# Side-chain substitutions in a nanobody designed against a Tahibacter receiver domain

The target is a response regulator receiver domain-containing protein from Tahibacter.

Target sequence: MNQADVWSGGKAVVVDDNAASAFLLADFLRMIGHRADVLASAQLDVLVDAILAKEPDLVFLDLMLGQLSGHDVARVLRERGCEAYLVAVTGWGEPDDQKFSLDVGFDEHWTKPLDTSRVEVFMREKPRRSSKAAA

Starting nanobody, numbered sequentially rather than by an antibody scheme: EVQLVESGGGLVQPGGSLRLSCAASGFTISTYLMAWFRQAPGKEREFVAESKRGGPPKYGASVVGRFTMSRDDSKNTVYLQMNSLRAEDTAVYYCAAIEERGGIYDEGYWGQGTLVTVSS

Folding the sequences together gives this model.
């Protein structure tokens, strides 16, 4: 789907080894006007390649992906030049985890269950990676 | 035309049991991730159970040990057996079918839902 208003209909990818839970978020994102795909894989390189192929503006990435760590996925995505806004998603919301998520390349860290009101507000703000280094 | 039709909801007392059915038409469930969700009044929709071919079902923490999901590919139908029902299980239960293509789950269909009320 190629449209002139790409971020107003922004491309999101939701990654979770519980695909039904990820589909619920993706379905909500579609309902409020965004493109959203769900990806699940046990293999790091396969998952990273699939995410990059989607050319997303935004990725919601669960930190516990079976045997994979979402932190490792994010690190490799950034090493491969991914500029998408990365949101870490976990049932673990302690501040230490949040700092570690930011250190490895996430832009935000959210705790399950995801509040659809927060998601909607967040998407209206059209989140982008910081350009402070460029400015 | 793709349809998912849930049935089997109703009024039941705490501790009771219900079996929900979700009959699919217009596609074959054998290659789909089939799932149950529920939405209680005033709350957001939540994951209940999922089943894909070749693997065991997965359950939400609030229902594990009490609910059992199964599928019958010959009838193109999935089931949710709900035992030891509690008041907090009161919700509209939705069936969903999520298409998988090479690790991508990007298209899905919802049923219209069936109401389960657990009340004394």
């Amino acid at each position: 789907m190629n449209q002139a208003d790409v971020w107003s209909g922004g491309k999101a990818v939701v990654v979770d080894d519980n695909a039904a839970s990820a589909f619920l978020l993706a379905d909500f994102l579609r309902m409020i006007g965004h493109r959203a795909d769900v990806l699940a894989s046990a293999q790091l390189d396969v998952l990273v390649d699939a995410i990059l192929a989607k050319e997303p503006d935004l990725v919601f990435l669960d930190l516990m992906l079976g045997q994979l760590s979402g932190h490792d996925v994010a690190r490799v995505l950034r090493e491969r030049g991914c500029e998408a806004y990365l949101v870490a998603v976990t049932g673990w919301g302690e501040p230490d985890d949040q700092k570690f998520s930011l250190d490895v390349g996430f832009d935000e860290h959210w705790t399950k269950p995801l509040d659809t009101s927060r998601v909607e507000v967040f998407m209206r703000e059209k989140p982008r990676r910081s350009s402070k280094a460029a400015a | 035309e793709v349809q998912l039709v849930e049935s089997g909801g109703g009024l039941v007392q705490p501790g009771g049991s219900l079996r929900l059915s979700c009959a699919a038409s217009g596609f074959t469930i054998s290659t789909y991730l089939m799932a149950w969700f529920r939405q209680a009044p005033g709350k957001e929709r939540e994951f209940v159970a999922e089943s894909k071919r070749g693997g065991p079902p997965k359950y939400g923490a609030s229902v594990v040990g009490r609910f059992t999901m199964s599928r019958d590919d010959s009838k193109n139908t999935v089931y949710l057996q709900m035992n030891s029902l509690r008041a907090e299980d009161t919700a509209v239960y939705y069936c969903a079918a999520i298409e998988e293509r090479g690790g991508i789950y990007d298209e899905g269909y919802w049923g219209q839902g069936t109401l389960v009320t657990v009340s004394s």

All structures and binding outcomes described here are computed predictions, not measurements.

## 1. Tyr105→Arg

Tyr105→Arg, in the binder's CDR3 loop, gives a much poorer predicted binder than the starting design, which remains the current lead. The tyrosine rests against target Ala19, Val38 and Ala40 and shares a backbone hydrogen bond with Val38. With arginine, no reliable binding arrangement emerges, plausibly because a flexible, charged side chain suits this nonpolar patch badly.

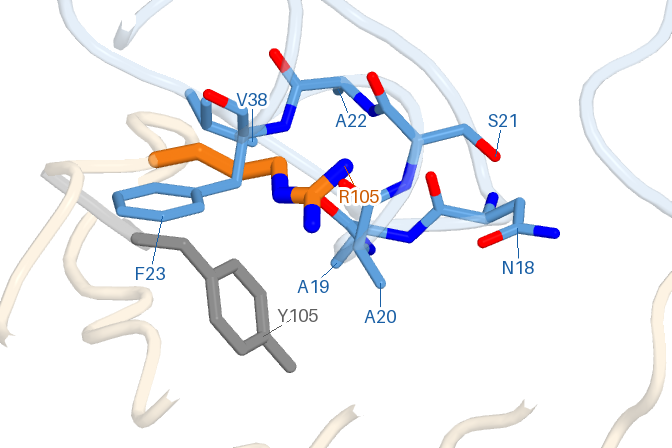
Tyr105→Arg is overlaid on the earlier pose near target Ala19, Phe23 and Val38, with the old side chain gray, the new one orange and target residues blue. In every panel, a dashed line is a polar contact in that particular model; the text counts only contacts that most of the models share.

## 2. Tyr105→Lys and Gly108→Ala

The design combining Tyr105→Lys with Gly108→Ala is a far poorer predicted binder and cannot be placed confidently on the target. Lysine puts a charge where the ring met nonpolar residues, while alanine enlarges a CDR3 position that only grazed target Phe23. Either could contribute.

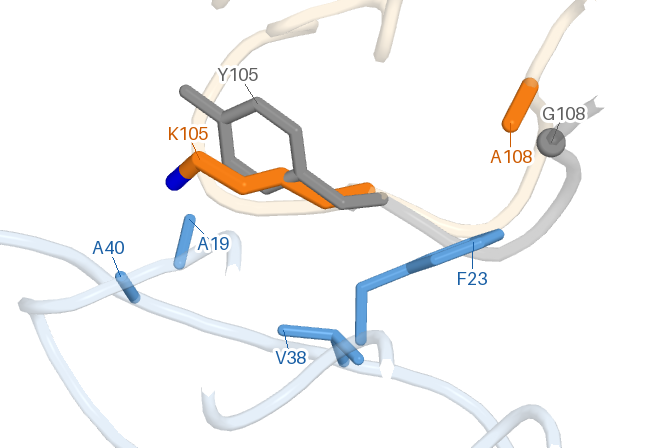
Tyr105→Lys and Gly108→Ala appear with target Ala19, Phe23, Val38 and Ala40.

## 3. Tyr105→Ile

With Tyr105→Ile, the nanobody is a poorer predicted binder. Isoleucine keeps the backbone hydrogen bond and the packing against target Ala19 and Val38, but loses Ala40. A new contact between binder Glu44 and target Asp115 does not compensate. The setback is milder than with arginine, suggesting that nonpolar character preserves part of what the aromatic ring provides.

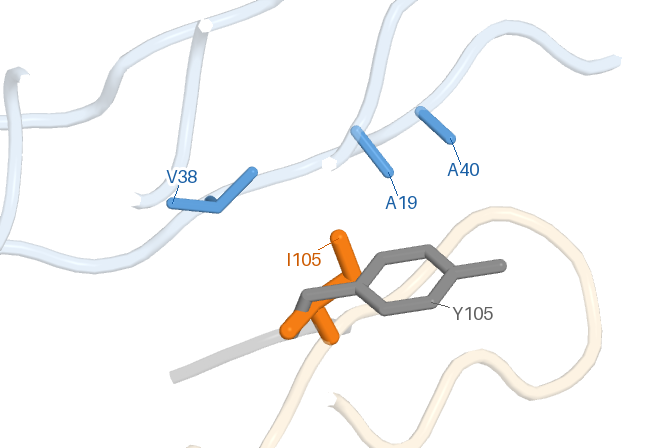
Tyr105→Ile is shown beside target Ala19, Val38 and Ala40.

## 4. Ile104→Gln

Ile104→Gln yields a better predicted binder, which becomes the current lead. At this CDR3 position, glutamine lies against target Leu39 as isoleucine did, and its amide adds a hydrogen bond to target Lys54. Elsewhere, binder Lys58 gains a salt bridge to target Asp17, and binder Asp106 gains one to target Arg30 plus a hydrogen bond to the Val38 backbone. The benefit may come from adding polar contacts without sacrificing packing.

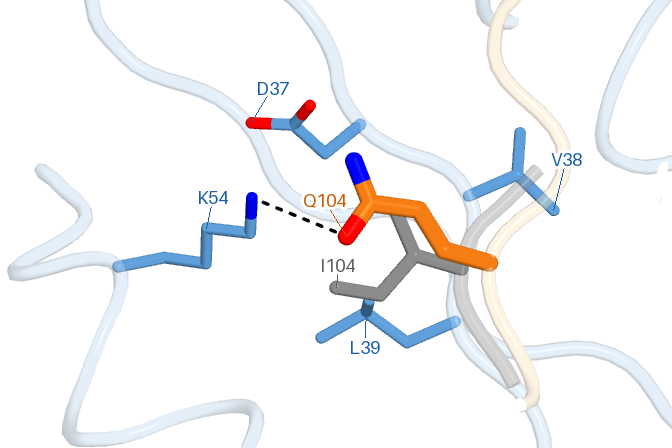
Ile104→Gln is drawn with target Asp37, Val38, Leu39 and Lys54.

## 5. Tyr105→Arg and Gly108→Ser

Adding Tyr105→Arg and Gly108→Ser to the current lead makes it a much poorer predicted binder. The tyrosine's packing on target Ala19 and Val38 gives way to an uncertain pose. Arginine alone is similarly disruptive in design 1, so little can be inferred about serine beside target Phe23.

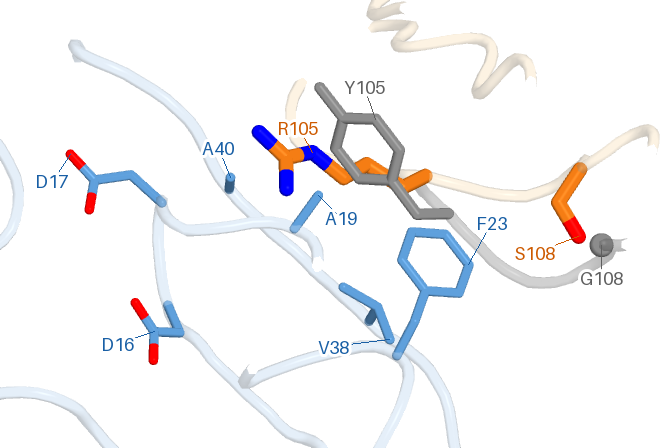
Tyr105→Arg and Gly108→Ser are shown near target Ala19, Phe23, Val38 and Ala40.

## 6. Asp106→Glu

The CDR3 substitution Asp106→Glu produces a poorer predicted binder. Aspartate engages target Arg30 through a salt bridge and its own backbone, hydrogen-bonds to the Val38 backbone, and touches Asp37 despite their like charges. Glutamate holds no lasting contact, and the binder also loses the links from Lys58 to target Asp17 (the salt bridge) and from Ile98 to target Ala20. Since the charge is unchanged, the extra length probably misplaces the carboxylate.

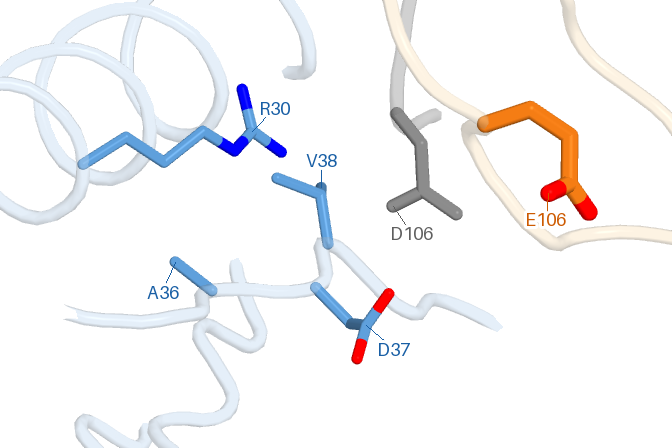
Asp106→Glu appears alongside target Arg30, Asp37 and Val38.

## 7. Gly103→Arg and Asp106→Pro

Together, Gly103→Arg and Asp106→Pro make a far poorer predicted binder, with no dependable pose. In the current lead, Gly103 of CDR3 pairs backbone to backbone with target Ala40, and Asp106 bonds to Arg30 and Val38. Proline removes the carboxylate and constrains the loop, while arginine adds bulk and charge, but their effects cannot be separated.

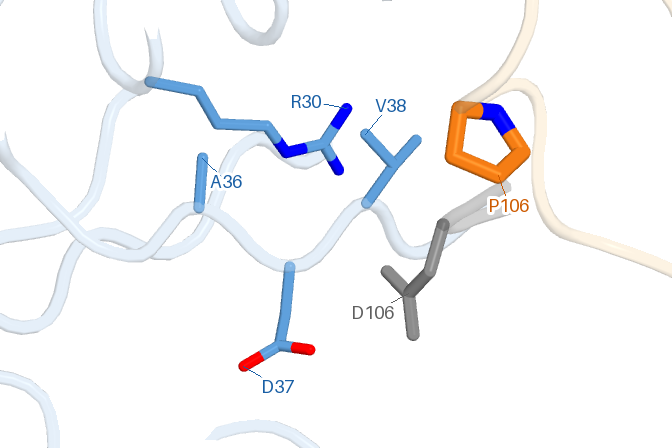
Asp106→Pro is shown with target Arg30, Asp37 and Val38.

## 8. Glu50→Ile

Glu50→Ile, in CDR2, results in a much poorer predicted binder. Glutamate contacts target Asn18 and Ala20 and accepts hydrogen bonds from the backbone of Ala19 and Ala20. These two residues begin a helix, where exposed amide groups typically favor a negative partner. Isoleucine cannot fill that role, which may explain why the design finds no convincing placement.

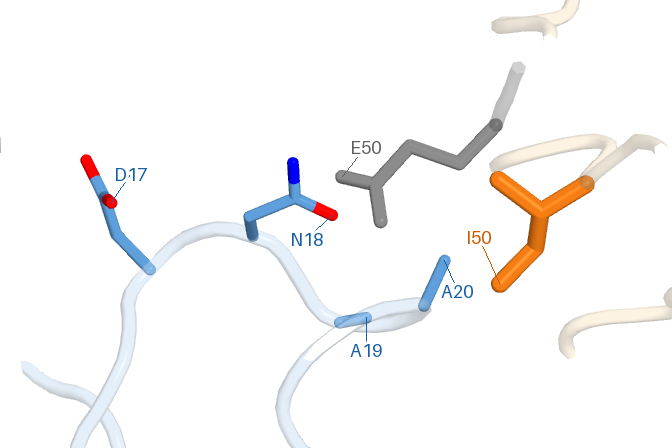
Glu50→Ile is drawn beside target Asn18, Ala19 and Ala20.

## 9. Ile98→Thr

A nanobody carrying Ile98→Thr is a far poorer predicted binder. Ile98, near the base of CDR3, sits against target Ala20 and Phe23, whereas the threonine design has no well-defined pose. A smaller, more polar side chain likely covers this hydrophobic helix face too poorly.

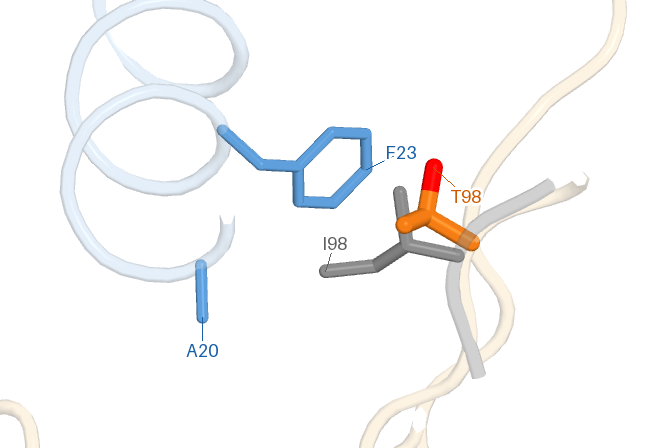
Ile98→Thr is superimposed on the earlier pose with target Ala20 and Phe23.

## 10. Ile98→Trp

Ile98→Trp gives a poorer predicted binder than the current lead. Tryptophan keeps target Phe23, which binder Tyr105 now also touches, but loses Ala20, and binder Asp106 lets go of target Arg30. Taken with the threonine result, this suggests that position 98 needs moderate size as well as hydrophobicity.

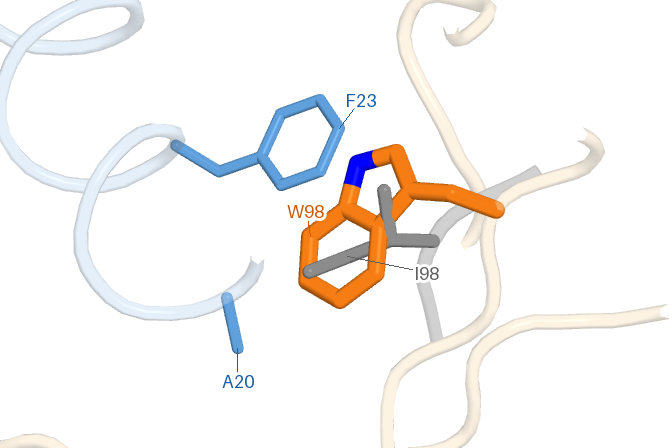
Ile98→Trp appears next to target Ala20 and Phe23.

## 11. Glu100→Asp and Gly103→Phe

Pairing Glu100→Asp with Gly103→Phe gives a better predicted binder, and both join Gln104 in the current lead. Phenylalanine retains glycine's backbone hydrogen bond to target Ala40 and adds packing against Leu39, Val46 and Ala50. Binder Asp106 switches its salt bridge from target Arg30 to Lys54, and binder Lys58 loses its bridge to Asp17.

Neither acid at CDR3 position 100 contacts the target consistently. Covering the hydrophobic patch with a ring is therefore the likelier explanation, although no design isolates either substitution.

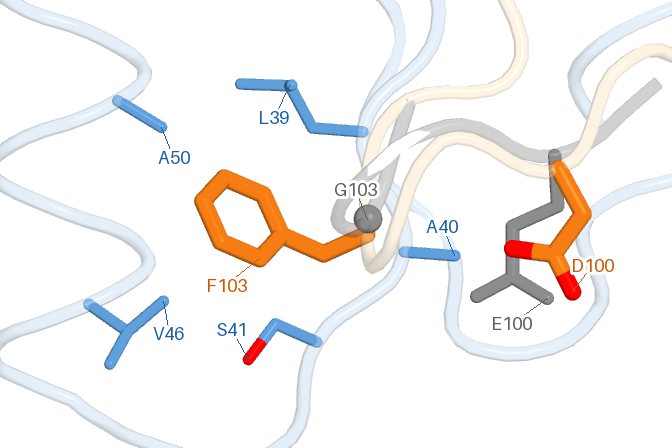
Gly103→Phe and Glu100→Asp are shown with target Leu39, Ala40, Val46 and Ala50.

## 12. Glu50→Thr and Ile98→Gly

With Glu50→Thr and Ile98→Gly, the design is a much poorer predicted binder, and its position on the target is unresolved. Threonine removes the carboxylate that bonds to the target Ala20 backbone, and glycine removes the side chain covering Ala20 and Phe23. Both positions are sensitive in earlier designs, so both losses may matter.

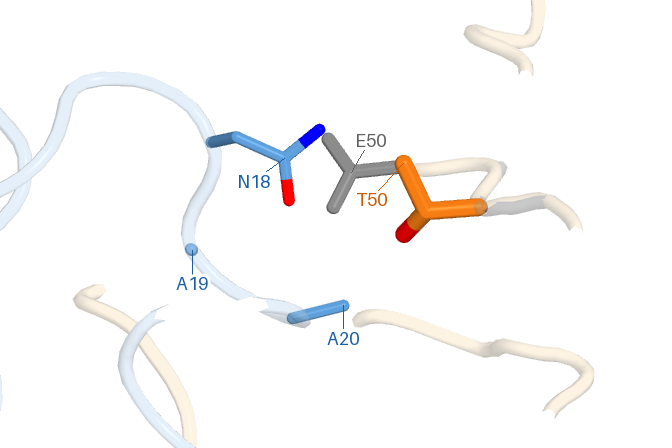
Glu50→Thr is laid onto the earlier pose near target Asn18, Ala19 and Ala20.

## 13. Glu107→Lys

Glu107→Lys leaves the nanobody a comparable predicted binder and is not carried forward. Either side chain at this CDR3 position only brushes target Phe23, which may be why charge reversal is tolerated. Binder Phe103 gains packing against target Ala40 without evident benefit.

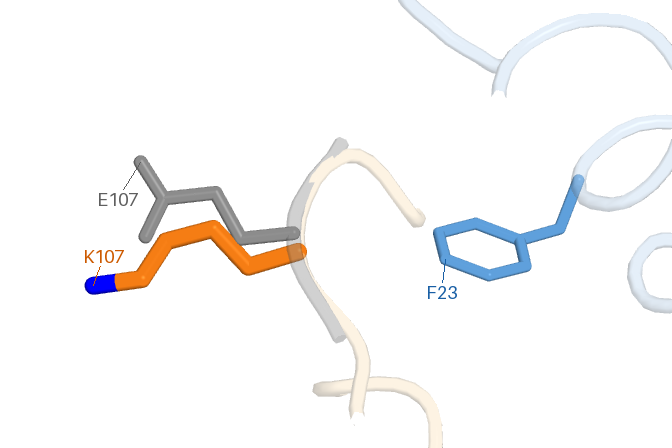
Glu107→Lys is drawn with target Phe23.

## 14. Ser30→Thr and Glu107→Lys

Combining Ser30→Thr with Glu107→Lys makes neither a better nor a poorer predicted binder, so the current lead stands. Binder position 30, in CDR1, has no persistent target contact with either residue. As before, Lys107 skims target Phe23 and Phe103 picks up packing against Ala40.

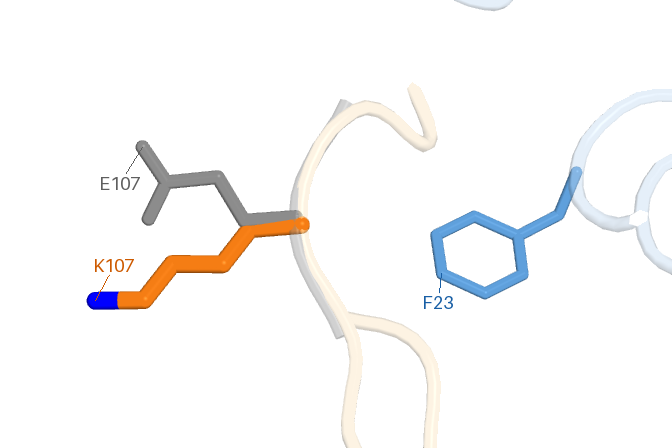
Glu107→Lys appears beside target Phe23.

## 15. Gly108→Asn

Gly108→Asn makes the design a far poorer predicted binder. Asparagine presses against target Phe23, which glycine scarcely reached, but binder Tyr105 loses target Ala40, and binder Asp106 loses its backbone bond to Arg30 and its packing on Asp37. A side chain here may distort the loop. The alanine and serine designs fit that reading, although both also alter Tyr105.

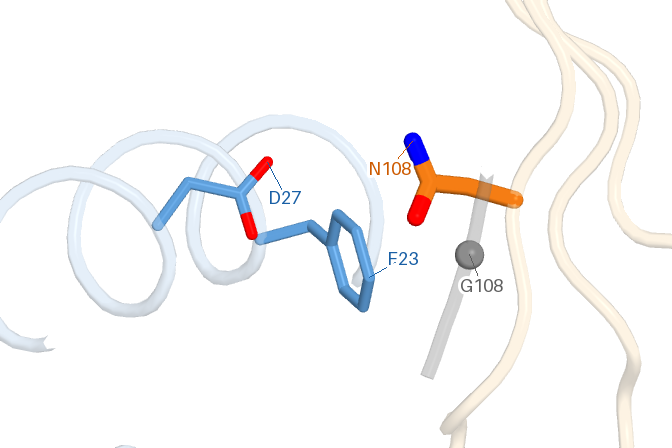
Gly108→Asn is shown near target Phe23 and Asp27.

## 16. Pro56→Ser and Glu107→Lys

The design with Pro56→Ser and Glu107→Lys is about as good a predicted binder as the current lead, and neither substitution is kept. Neither proline nor serine at CDR2 position 56 steadily engages the target, and position 107 stays at the fringe of target Phe23, consistent with both being peripheral.

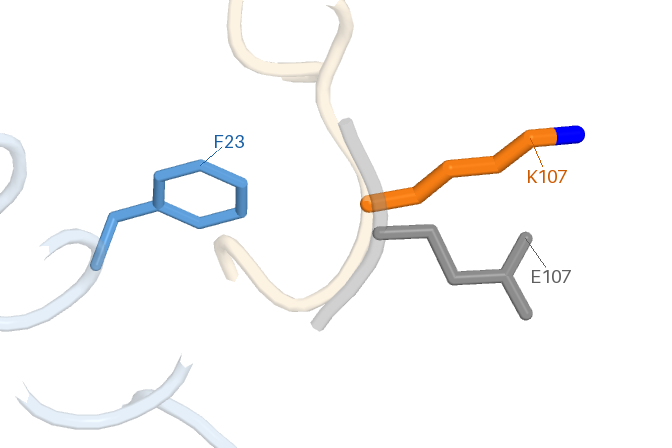
Glu107→Lys is pictured with target Phe23.

## 17. Asp106→Leu

Asp106→Leu yields a much poorer predicted binder. Aspartate's hydrogen bonds with target Arg30 and Val38 and its salt bridge to Lys54 are replaced by glancing contact with Phe23 and Arg30. Relieving the like-charge approach to target Asp37 apparently cannot make up for losing this polar network.

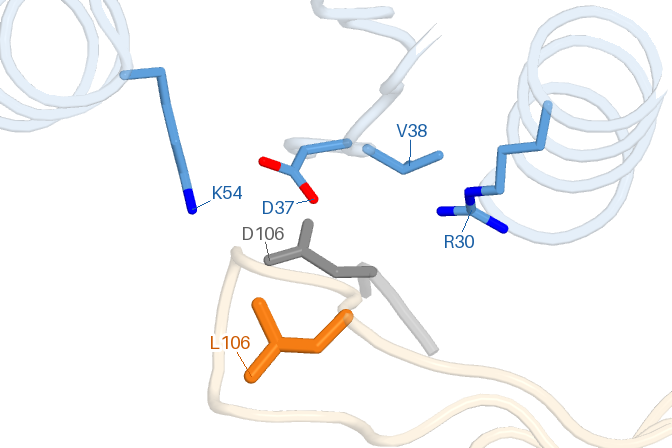
Asp106→Leu is drawn among target Arg30, Asp37, Val38 and Lys54.

## What the target favors in a binder

Design 11, carrying Glu100→Asp, Gly103→Phe and Ile104→Gln, is the best overall. It is a far better predicted binder than the starting nanobody, although its interface is modelled with only moderate confidence.

Final sequence: EVQLVESGGGLVQPGGSLRLSCAASGFTISTYLMAWFRQAPGKEREFVAESKRGGPPKYGASVVGRFTMSRDDSKNTVYLQMNSLRAEDTAVYYCAAIEDRGFQYDEGYWGQGTLVTVSS

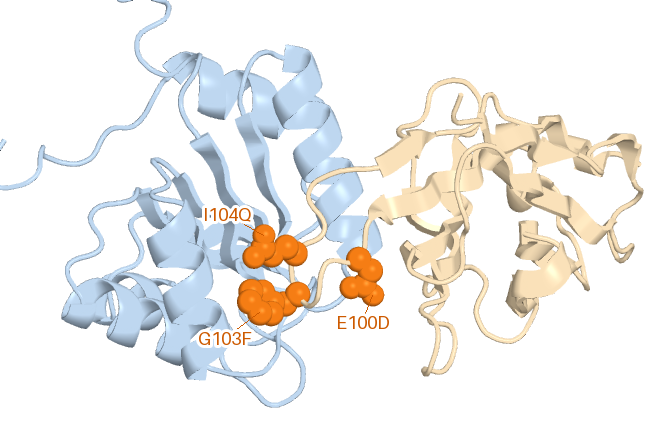
The final complex shows the target in pale blue and the binder in pale orange, with side chains that differ from the start as orange spheres.

Along the target helix beginning at Ala19, the predictions favor a glutamate at binder position 50 to meet the exposed backbone and a medium-sized hydrophobic residue, isoleucine, at 98 to cover Ala20 and Phe23. Binder Leu33, Phe37, Phe47 and Trp110 also line this helix, but their preferences are untested.

Around the target strand from Asp37 to Leu39, the favored CDR3 has an aromatic tyrosine at 105, a short acidic side chain at 106 and glycine at 108. Glutamine is preferred to isoleucine at 104, though its bond to target Lys54 is absent from the final complex. Phenylalanine at 103, tested only alongside Asp100, extends the packing to target Val46 and Ala50.

The substitutions tried at binder positions 30, 56 and 107 make little predicted difference. The predictions disfavor positive charge at 105, a nonpolar replacement at 50 or 106, a longer acid at 106, a small polar or very bulky residue at 98, and added bulk at 108.